# Mutating a minibinder against a potassium channel family protein

The binder covered a largely helical surface on a potassium channel family protein from Cyanophyceae, where leucines and alanines lay among polar and charged side chains. Every structure and every verdict on binding here was computed rather than measured.

Target: MYVLIGGGGLVGLSLSQKLLELGHTVAVIDIDPNACRYAREKIGAMAFEGSAVSTEVLLEAGIRKANSLVAALRSDALNLAMVTLAKHYGVPHIISRMRHPDFAEPLRLAGVTIAKFSASLLSAATKELALRIPASNNTS

Starting minibinder, 78 residues: SADEAAIRRLAAEALSEEEQARIERRLADPKLRRAVLKQFRKFSRIFRELGPEGRREGMQREVRLFATPGGFRELLEQ

Predicted starting complex, target first:
């Protein structure tokens, strides 16, 4: 499945590595070219340099074909904006980082499947996306 | 201003009287007002390409942020 990750910090890159190991296709969006280079060269993910809340960057990264999106930015307000864009483009599974608990309700109302504090994001996103297996793809 | 009027309209549609009062207190403080308006304009630009319905829905989410007790300090740092 195609997973789009906003933010290429430690958590975003660690999640990318685990999702690639599970057989997903992963792209990371970050304004830092060093983070993008690391994602490509060390992790093996696709990377798009730019703002994760730019509609132009999101479209270039293929948000319309993304099965899942993880908003892992450091700003709760920007994560809320990214989630709102993801919902608009029809992304079915949306996971968001949350730093302040007062963002739990705004994120839930925006359509987030899971909102997690930073410490829990990697574990929760990995578990949620590992459970997201299409029923028609039974290989037994 | 037109942006303040838009914030108040969105708040009246989506938020409780207590939440609306919190926004009014923030708009009354010059530093907080500047931060609220800067953030409102930023997210208006982000959502503009979604069309009128998408923009309205997105801005309703952002207006709730302006009423949120804890998330507001983050606006001042951006």
């Amino acid at each position: 499945m195609y997973v789009l990750i906003g933010g290429g910090g430690l958590v975003g890159l660690s999640l990318s590595q685990k999702l690639l190991e599970l057989g997903h296709t992963v792209a990371v969006i970050d304004i830092d070219p060093n983070a993008c280079r690391y994602a490509r060269e060390k992790i093996g993910a696709m990377a798009f340099e730019g703002s994760a809340v730019s509609t132009e960057v999101l479209l270039e990264a293929g948000i319309r074909k993304a099965n899942s999106l993880v908003a892992a930015l450091r700003s709760d307000a920007l994560n809320l904006a990214m989630v709102t864009l993801a919902k608009h483009y029809g992304v079915p599974h949306i996971i968001s980082r949350m730093r302040h608990p007062d963002f739990a309700e705004p994120l839930r109302l925006a359509g987030v499947t899971i909102a997690k504090f930073s410490a829990s994001l990697l574990s929760a996103a990995t578990k949620e996306l590992a459970l997201r297996i299409p029923a028609s793809n039974n290989t037994s | 201003s037109a942006d303040e009027a838009a914030i108040r309209r969105l708040a009246a549609e989506a938020l409780s009287e207590e939440e609306q009062a919190r926004i009014e207190r923030r708009l009354a403080d010059p530093k907080l007002r500047r931060a609220v308006l800067k953030q409102f304009r930023k997210f208006s630009r982000i959502f503009r390409e979604l069309g009128p319905e998408g923009r309205r829905e997105g801005m309703q989410r952002e207006v709730r942020l302006f009423a949120t007790p804890g998330g507001f300090r983050e606006l001042l740092e951006q």

Each round mutated the parent sequence, meaning the best design so far, and was judged against it. Mutated positions always belong to the binder.

## Round 1: G58→H

With G58→H, the binder was predicted to hold the target far less firmly. G58, in helix 4, had grazed target T84. The variant could not be placed reliably, perhaps because an imidazole ring needs room that glycine does not.

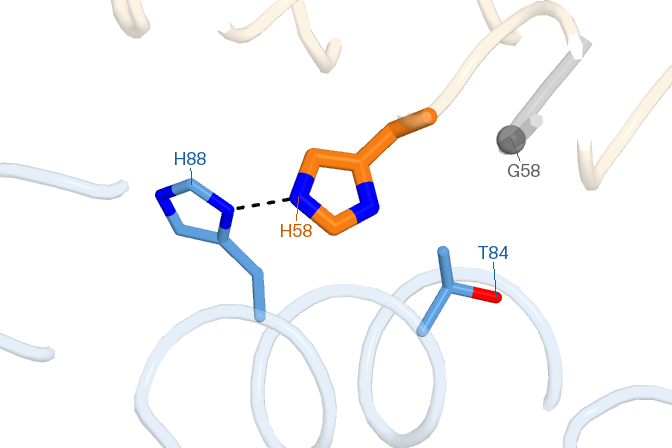
G58→H near target T84 and H88, with the old side chain gray, the new one orange and target residues blue. Throughout, dashed lines are the polar contacts of just the one model drawn; some don't hold up in repeat predictions, and the text doesn't count them.

## Round 2: F47→H + R61→K

With F47→H + R61→K, much worse binding was expected. F47, in helix 3, had rested against target A81, T84 and L85, and R61, in helix 4, against target A110. Polar histidine plausibly suited the first patch poorly, but no dependable complex emerged, and the two effects could not be separated.

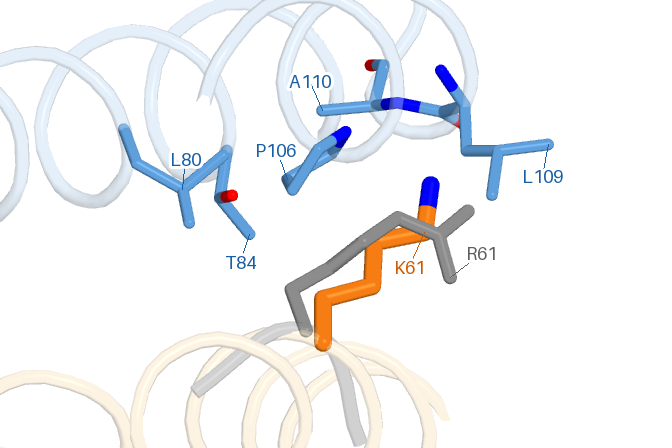
R61→K, overlaid on the parent's pose, near target L80, P106 and A110.

## Round 3: L50→G

L50→G probably impaired binding severely, according to the prediction. L50, in helix 3, had leaned on target L85 and H88. Glycine removes that nonpolar side chain and tends to destabilize helices, either of which might explain the uncertain placement.

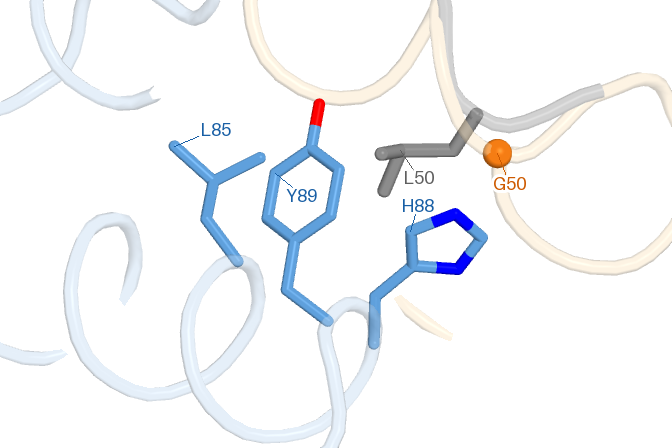
L50→G, overlaid on the parent's pose, near target L85, H88 and Y89.

## Round 4: R61→A + L65→K

The binder with R61→A + L65→K was a far weaker predicted hit than the parent sequence. L65, in helix 4, had met target A77 and F103, a greasy setting for a charged lysine. Alanine also shortened the side chain facing target A110, so neither mutation alone could be blamed for the unresolved complex.

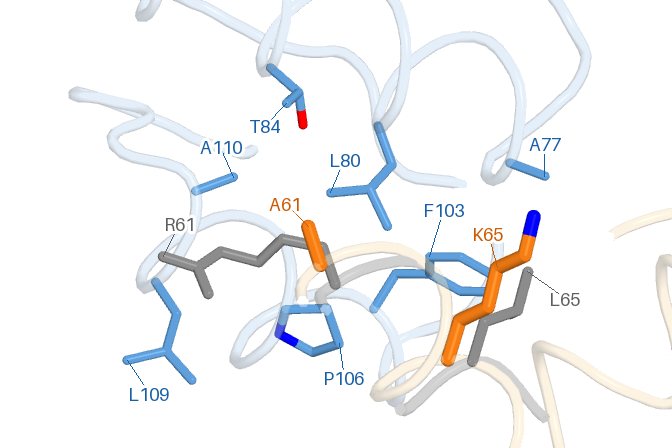
R61→A + L65→K near target A77, F103 and A110.

## Round 5: E49→V

With E49→V, the modelled binder appeared to bind much less tightly. E49, in helix 3, had only brushed target T55, and the variant had no trustworthy placement. So slight a contact hardly explained the loss, although valine cannot accept a hydrogen bond and favors helices less than glutamate.

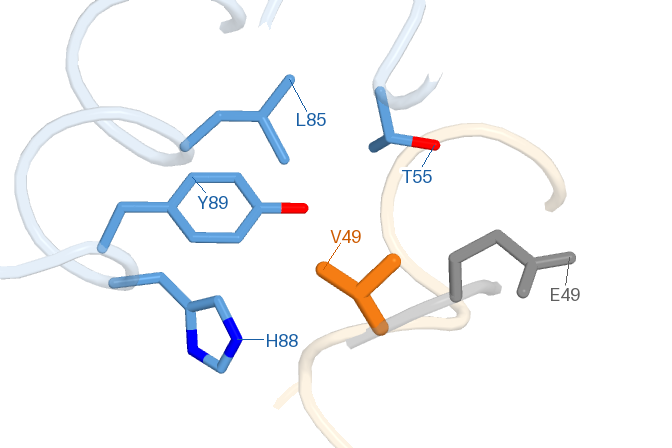
E49→V near target T55, L85 and H88.

## Round 6: L50→Y + R61→M

With L50→Y + R61→M, the binder was computed to hold the target far less firmly. No convincing arrangement replaced the old contacts with target L85, H88 and A110. Tyrosine may have fitted leucine's space badly, though methionine could have contributed.

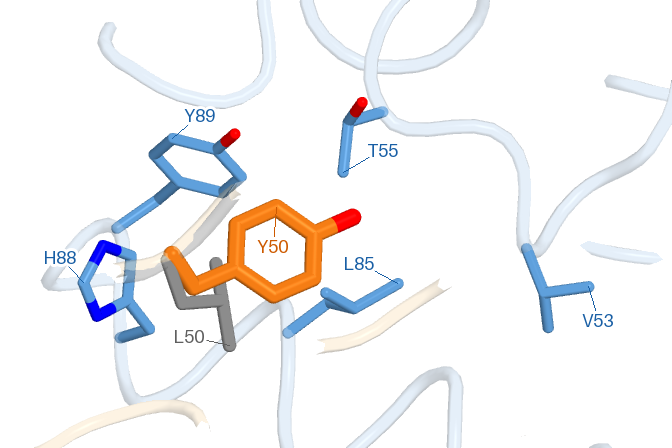
L50→Y, overlaid on the parent's pose, near target L85, H88 and Y89.

## Round 7: L50→A

With L50→A, binding was expected to be much worse, and the binder's position again became uncertain. Alanine favors helices, so glycine's flexibility seemed insufficient to explain round 3. More likely, leucine's size and shape mattered against target L85 and H88.

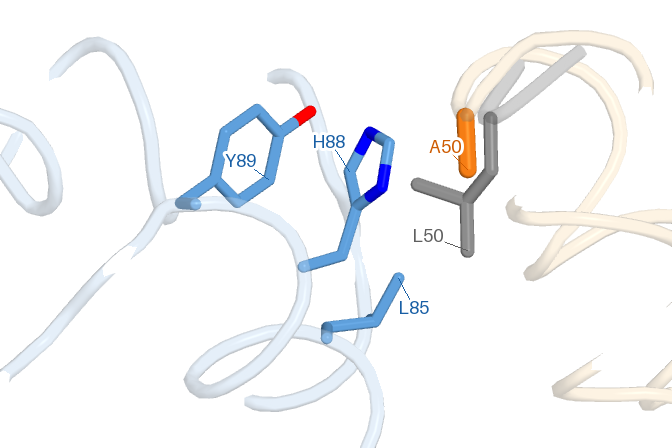
L50→A near target L85, H88 and Y89.

## Round 8: I46→M + E74→D

I46→M + E74→D probably impaired binding greatly, by the computed result. I46, in helix 3, had nestled against target V53 and L85. E74, in helix 5, had hydrogen-bonded to target S75 and the backbone of D76, despite the latter's like charge. The pair kept their chemical character but changed shape, and no credible complex showed which mattered.

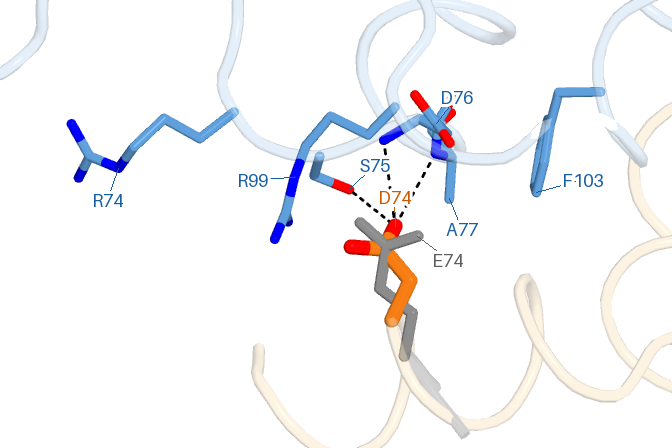
E74→D near target S75, D76 and A77.

## Round 9: L50→R + R64→K + E74→F

The binder with L50→R + R64→K + E74→F was a much weaker predicted hit. Arginine brought charge to the position facing target L85, and phenylalanine removed the carboxylate that had bonded to target S75 and D76. R64, in helix 4, had merely skimmed target L109. Any of these mutations could have left the complex ill-defined.

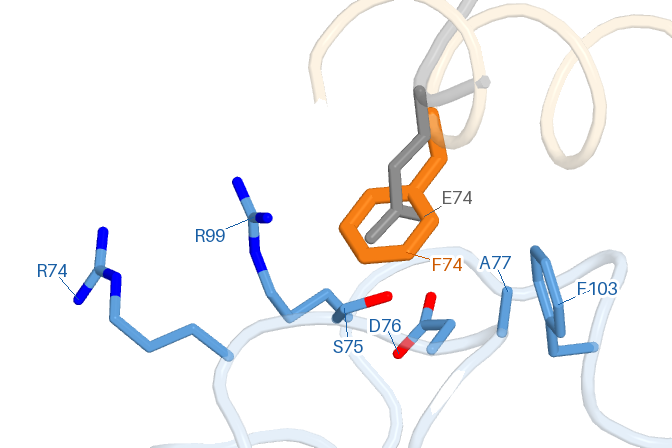
E74→F, overlaid on the parent's pose, near target S75, D76 and F103.

## Round 10: F43→Y + F47→W + L65→Y

With F43→Y + F47→W + L65→Y, the modelled binder appeared to bind far less tightly. F43, in helix 3, had covered target A77 and A81, beside the patches held by F47 and L65. Every replacement added bulk and a polar group, possibly crowding this surface, but the placement was too doubtful to tell.

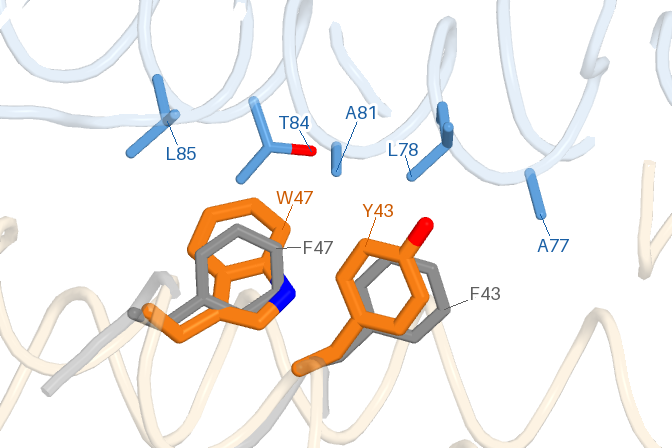
F43→Y + F47→W, overlaid on the parent's pose, near target A77, A81 and L85.

## Round 11: G58→V

With G58→V, the binder was predicted to hold the target less firmly, though the drop was smaller than with histidine. Neither variant settled convincingly on the target, suggesting little room for a side chain beside target T84.

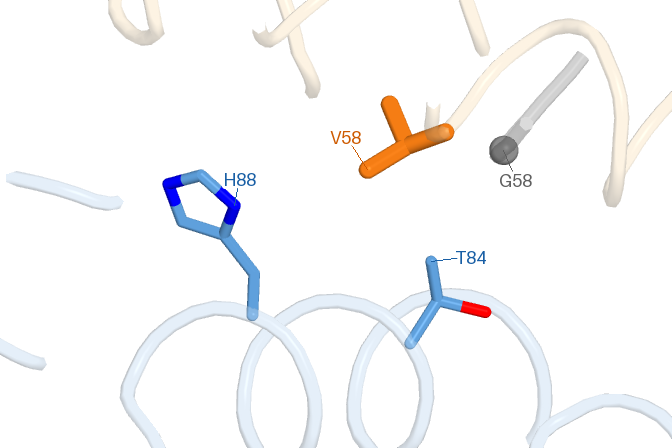
G58→V near target T84 and H88.

## Round 12: Q39→E + F47→Q

With Q39→E + F47→Q, much worse binding was expected. Q39, in helix 3, had lain at the edge of target A77. Losing the ring against target A81, T84 and L85 seemed the likelier cause of the unresolved complex, although the added charge was not tested alone.

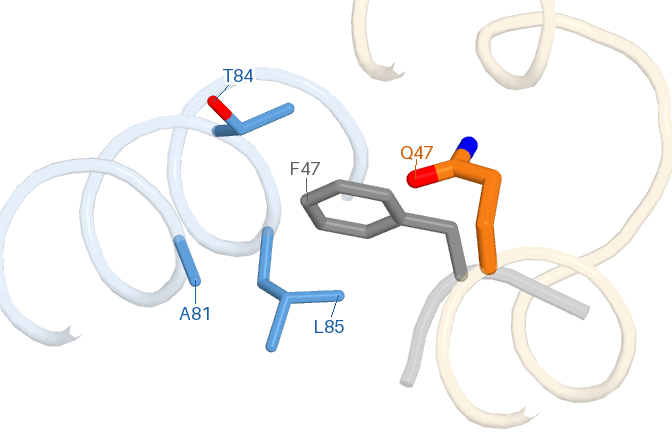
F47→Q, overlaid on the parent's pose, near target A81, T84 and L85.

## Round 13: E49→D + E74→D

E49→D + E74→D probably improved binding, according to the prediction, and the variant became the parent sequence. D49 hydrogen-bonded to target T55, which glutamate had only brushed. D74 kept the bonds to target S75 and D76, added one to the backbone of A77, and touched F103.

The shorter side chains may have positioned their carboxylates better, though neither earned sole credit. The result also cast suspicion on I46→M in round 8.

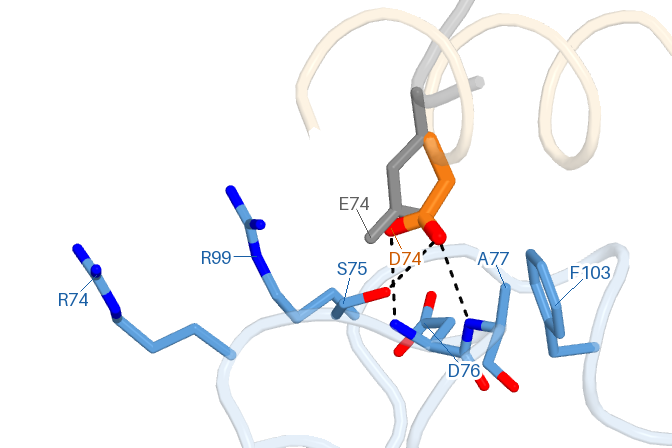
E74→D near target S75, D76, A77 and F103.

## Round 14: I46→M + D74→F

The binder with I46→M + D74→F was a far weaker predicted hit and could not be positioned reliably. I46 had been touching target V53, A81 and L85, where flexible methionine might fit less snugly. Phenylalanine also gave up the hydrogen bonds of D74, so the cause remained ambiguous.

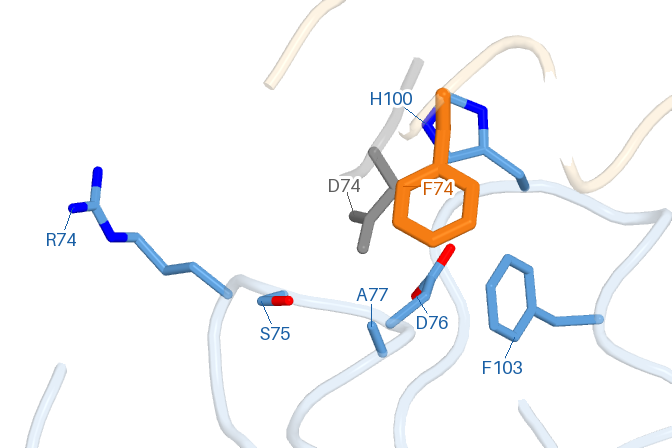
D74→F near target S75, D76 and F103.

## Round 15: E62→I

With E62→I, the modelled binder appeared to bind much more tightly, and the mutation was carried forward. E62, in helix 4, had lain against target L80 and hydrogen-bonded to the backbone of A81, whereas I62 made no lasting target contact. Elsewhere, F43 gained contact with target L78 and A81, R61 hydrogen-bonded to target T84, and I46 left target A81.

Burying a carboxylate against nonpolar residues is costly, so removing it may have let the neighboring side chains settle better.

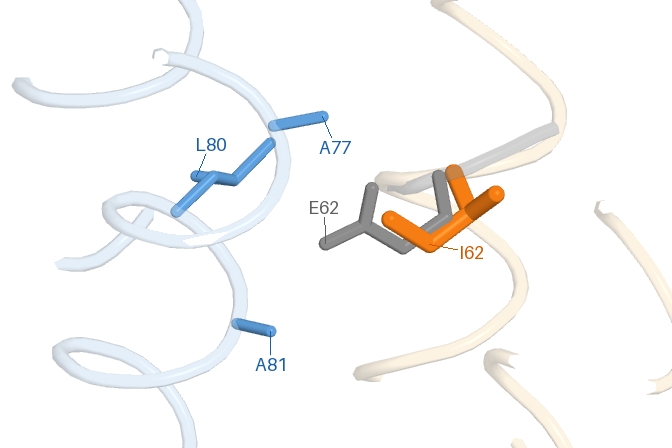
E62→I near target A77, L80 and A81.

## Round 16: E19→R + R61→L + P69→D

With E19→R + R61→L + P69→D, the binder was predicted to hold the target more firmly, and all three were kept. L61 gave up arginine's bond to target T84 but retained L80 and A110 and reached P106 and L109, a patch well suited to leucine. R19, in helix 2, newly grazed target E105, while D69, in helix 5, skimmed target D102 as proline had.

Binder R64 now formed a salt bridge with target E105 and lay against L109, and the backbone of binder G71 bonded to target D102. Meanwhile, L65 lost target A77 and L80, and D74 lost its bond to target S75. The gain belonged to the combination.

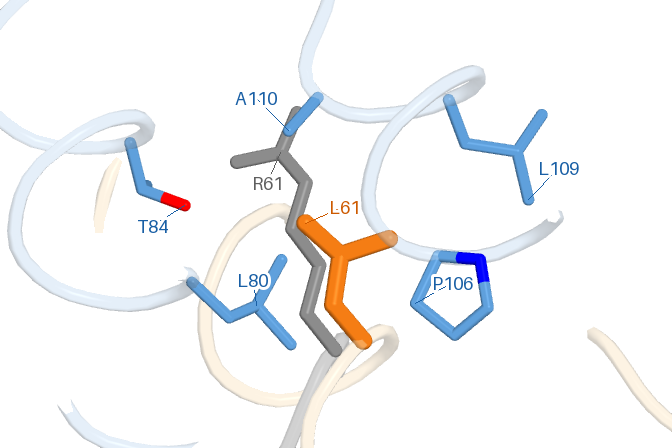
R61→L near target L80, P106, L109 and A110.

## Round 17: F47→Y + L61→F + D74→R

With F47→Y + L61→F + D74→R, the binder was expected to bind about equally well, and the parent sequence stood. Y47 kept target A81 and T84 but lost L85, while F61 traded target P106 for T84. R74 kept target F103 and reached H100, but exchanged one like-charged neighbor, target D76, for another, R99. Gains and losses may have cancelled.

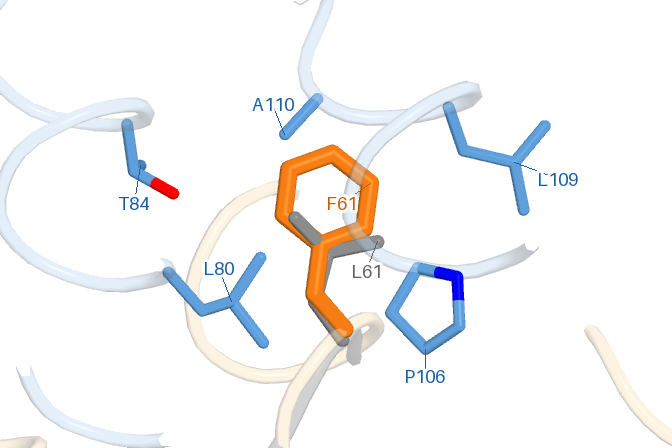
L61→F near target L80, T84, L109 and A110.

## The resulting design

The best design came from round 16 and carried E19→R + E49→D + R61→L + E62→I + P69→D + E74→D. Its interface was modelled confidently, and its predicted binding far exceeded that of the start.

Final sequence: SADEAAIRRLAAEALSEERQARIERRLADPKLRRAVLKQFRKFSRIFRDLGPEGRREGMQLIVRLFATDGGFRDLLEQ

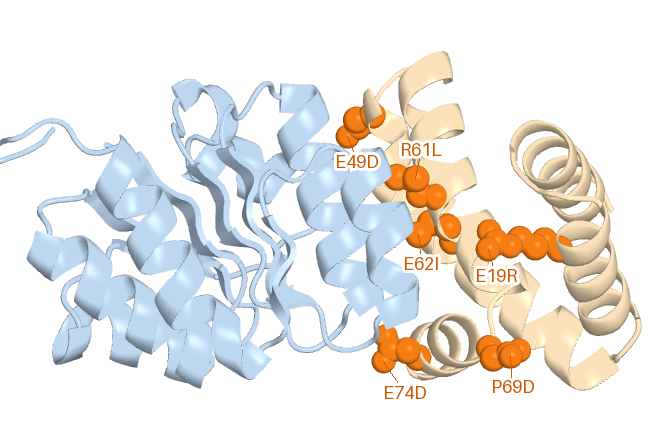
The whole final complex, with the target pale blue, the binder pale orange and side chains differing from the start as orange spheres.

## What this target wants

The predictions favored a nonpolar center: binder F43 and F47 over the target helix running from A77 to L85, I46 against target V53, and L50 against target L85 and H88. Binder L61 covered target L80, P106, L109 and A110, and L65 met target F103. Tyrosine at 47 and phenylalanine at 61 were tolerated within one combination.

Around this center, they favored polar partners: binder D49 for target T55, R64 for target E105, Q78 for target S75, and the backbones of G70 and G71 for target D102. Binder position 74, against target F103, appeared not to require an acid by the end.

The clearest things to avoid were glutamate at binder position 62, shrinking L50, adding bulk at G58 and placing valine at 49. Methionine at 46, histidine or glutamine at 47, lysine at 65 and phenylalanine at 74 were also disfavored, but only ever alongside other mutations.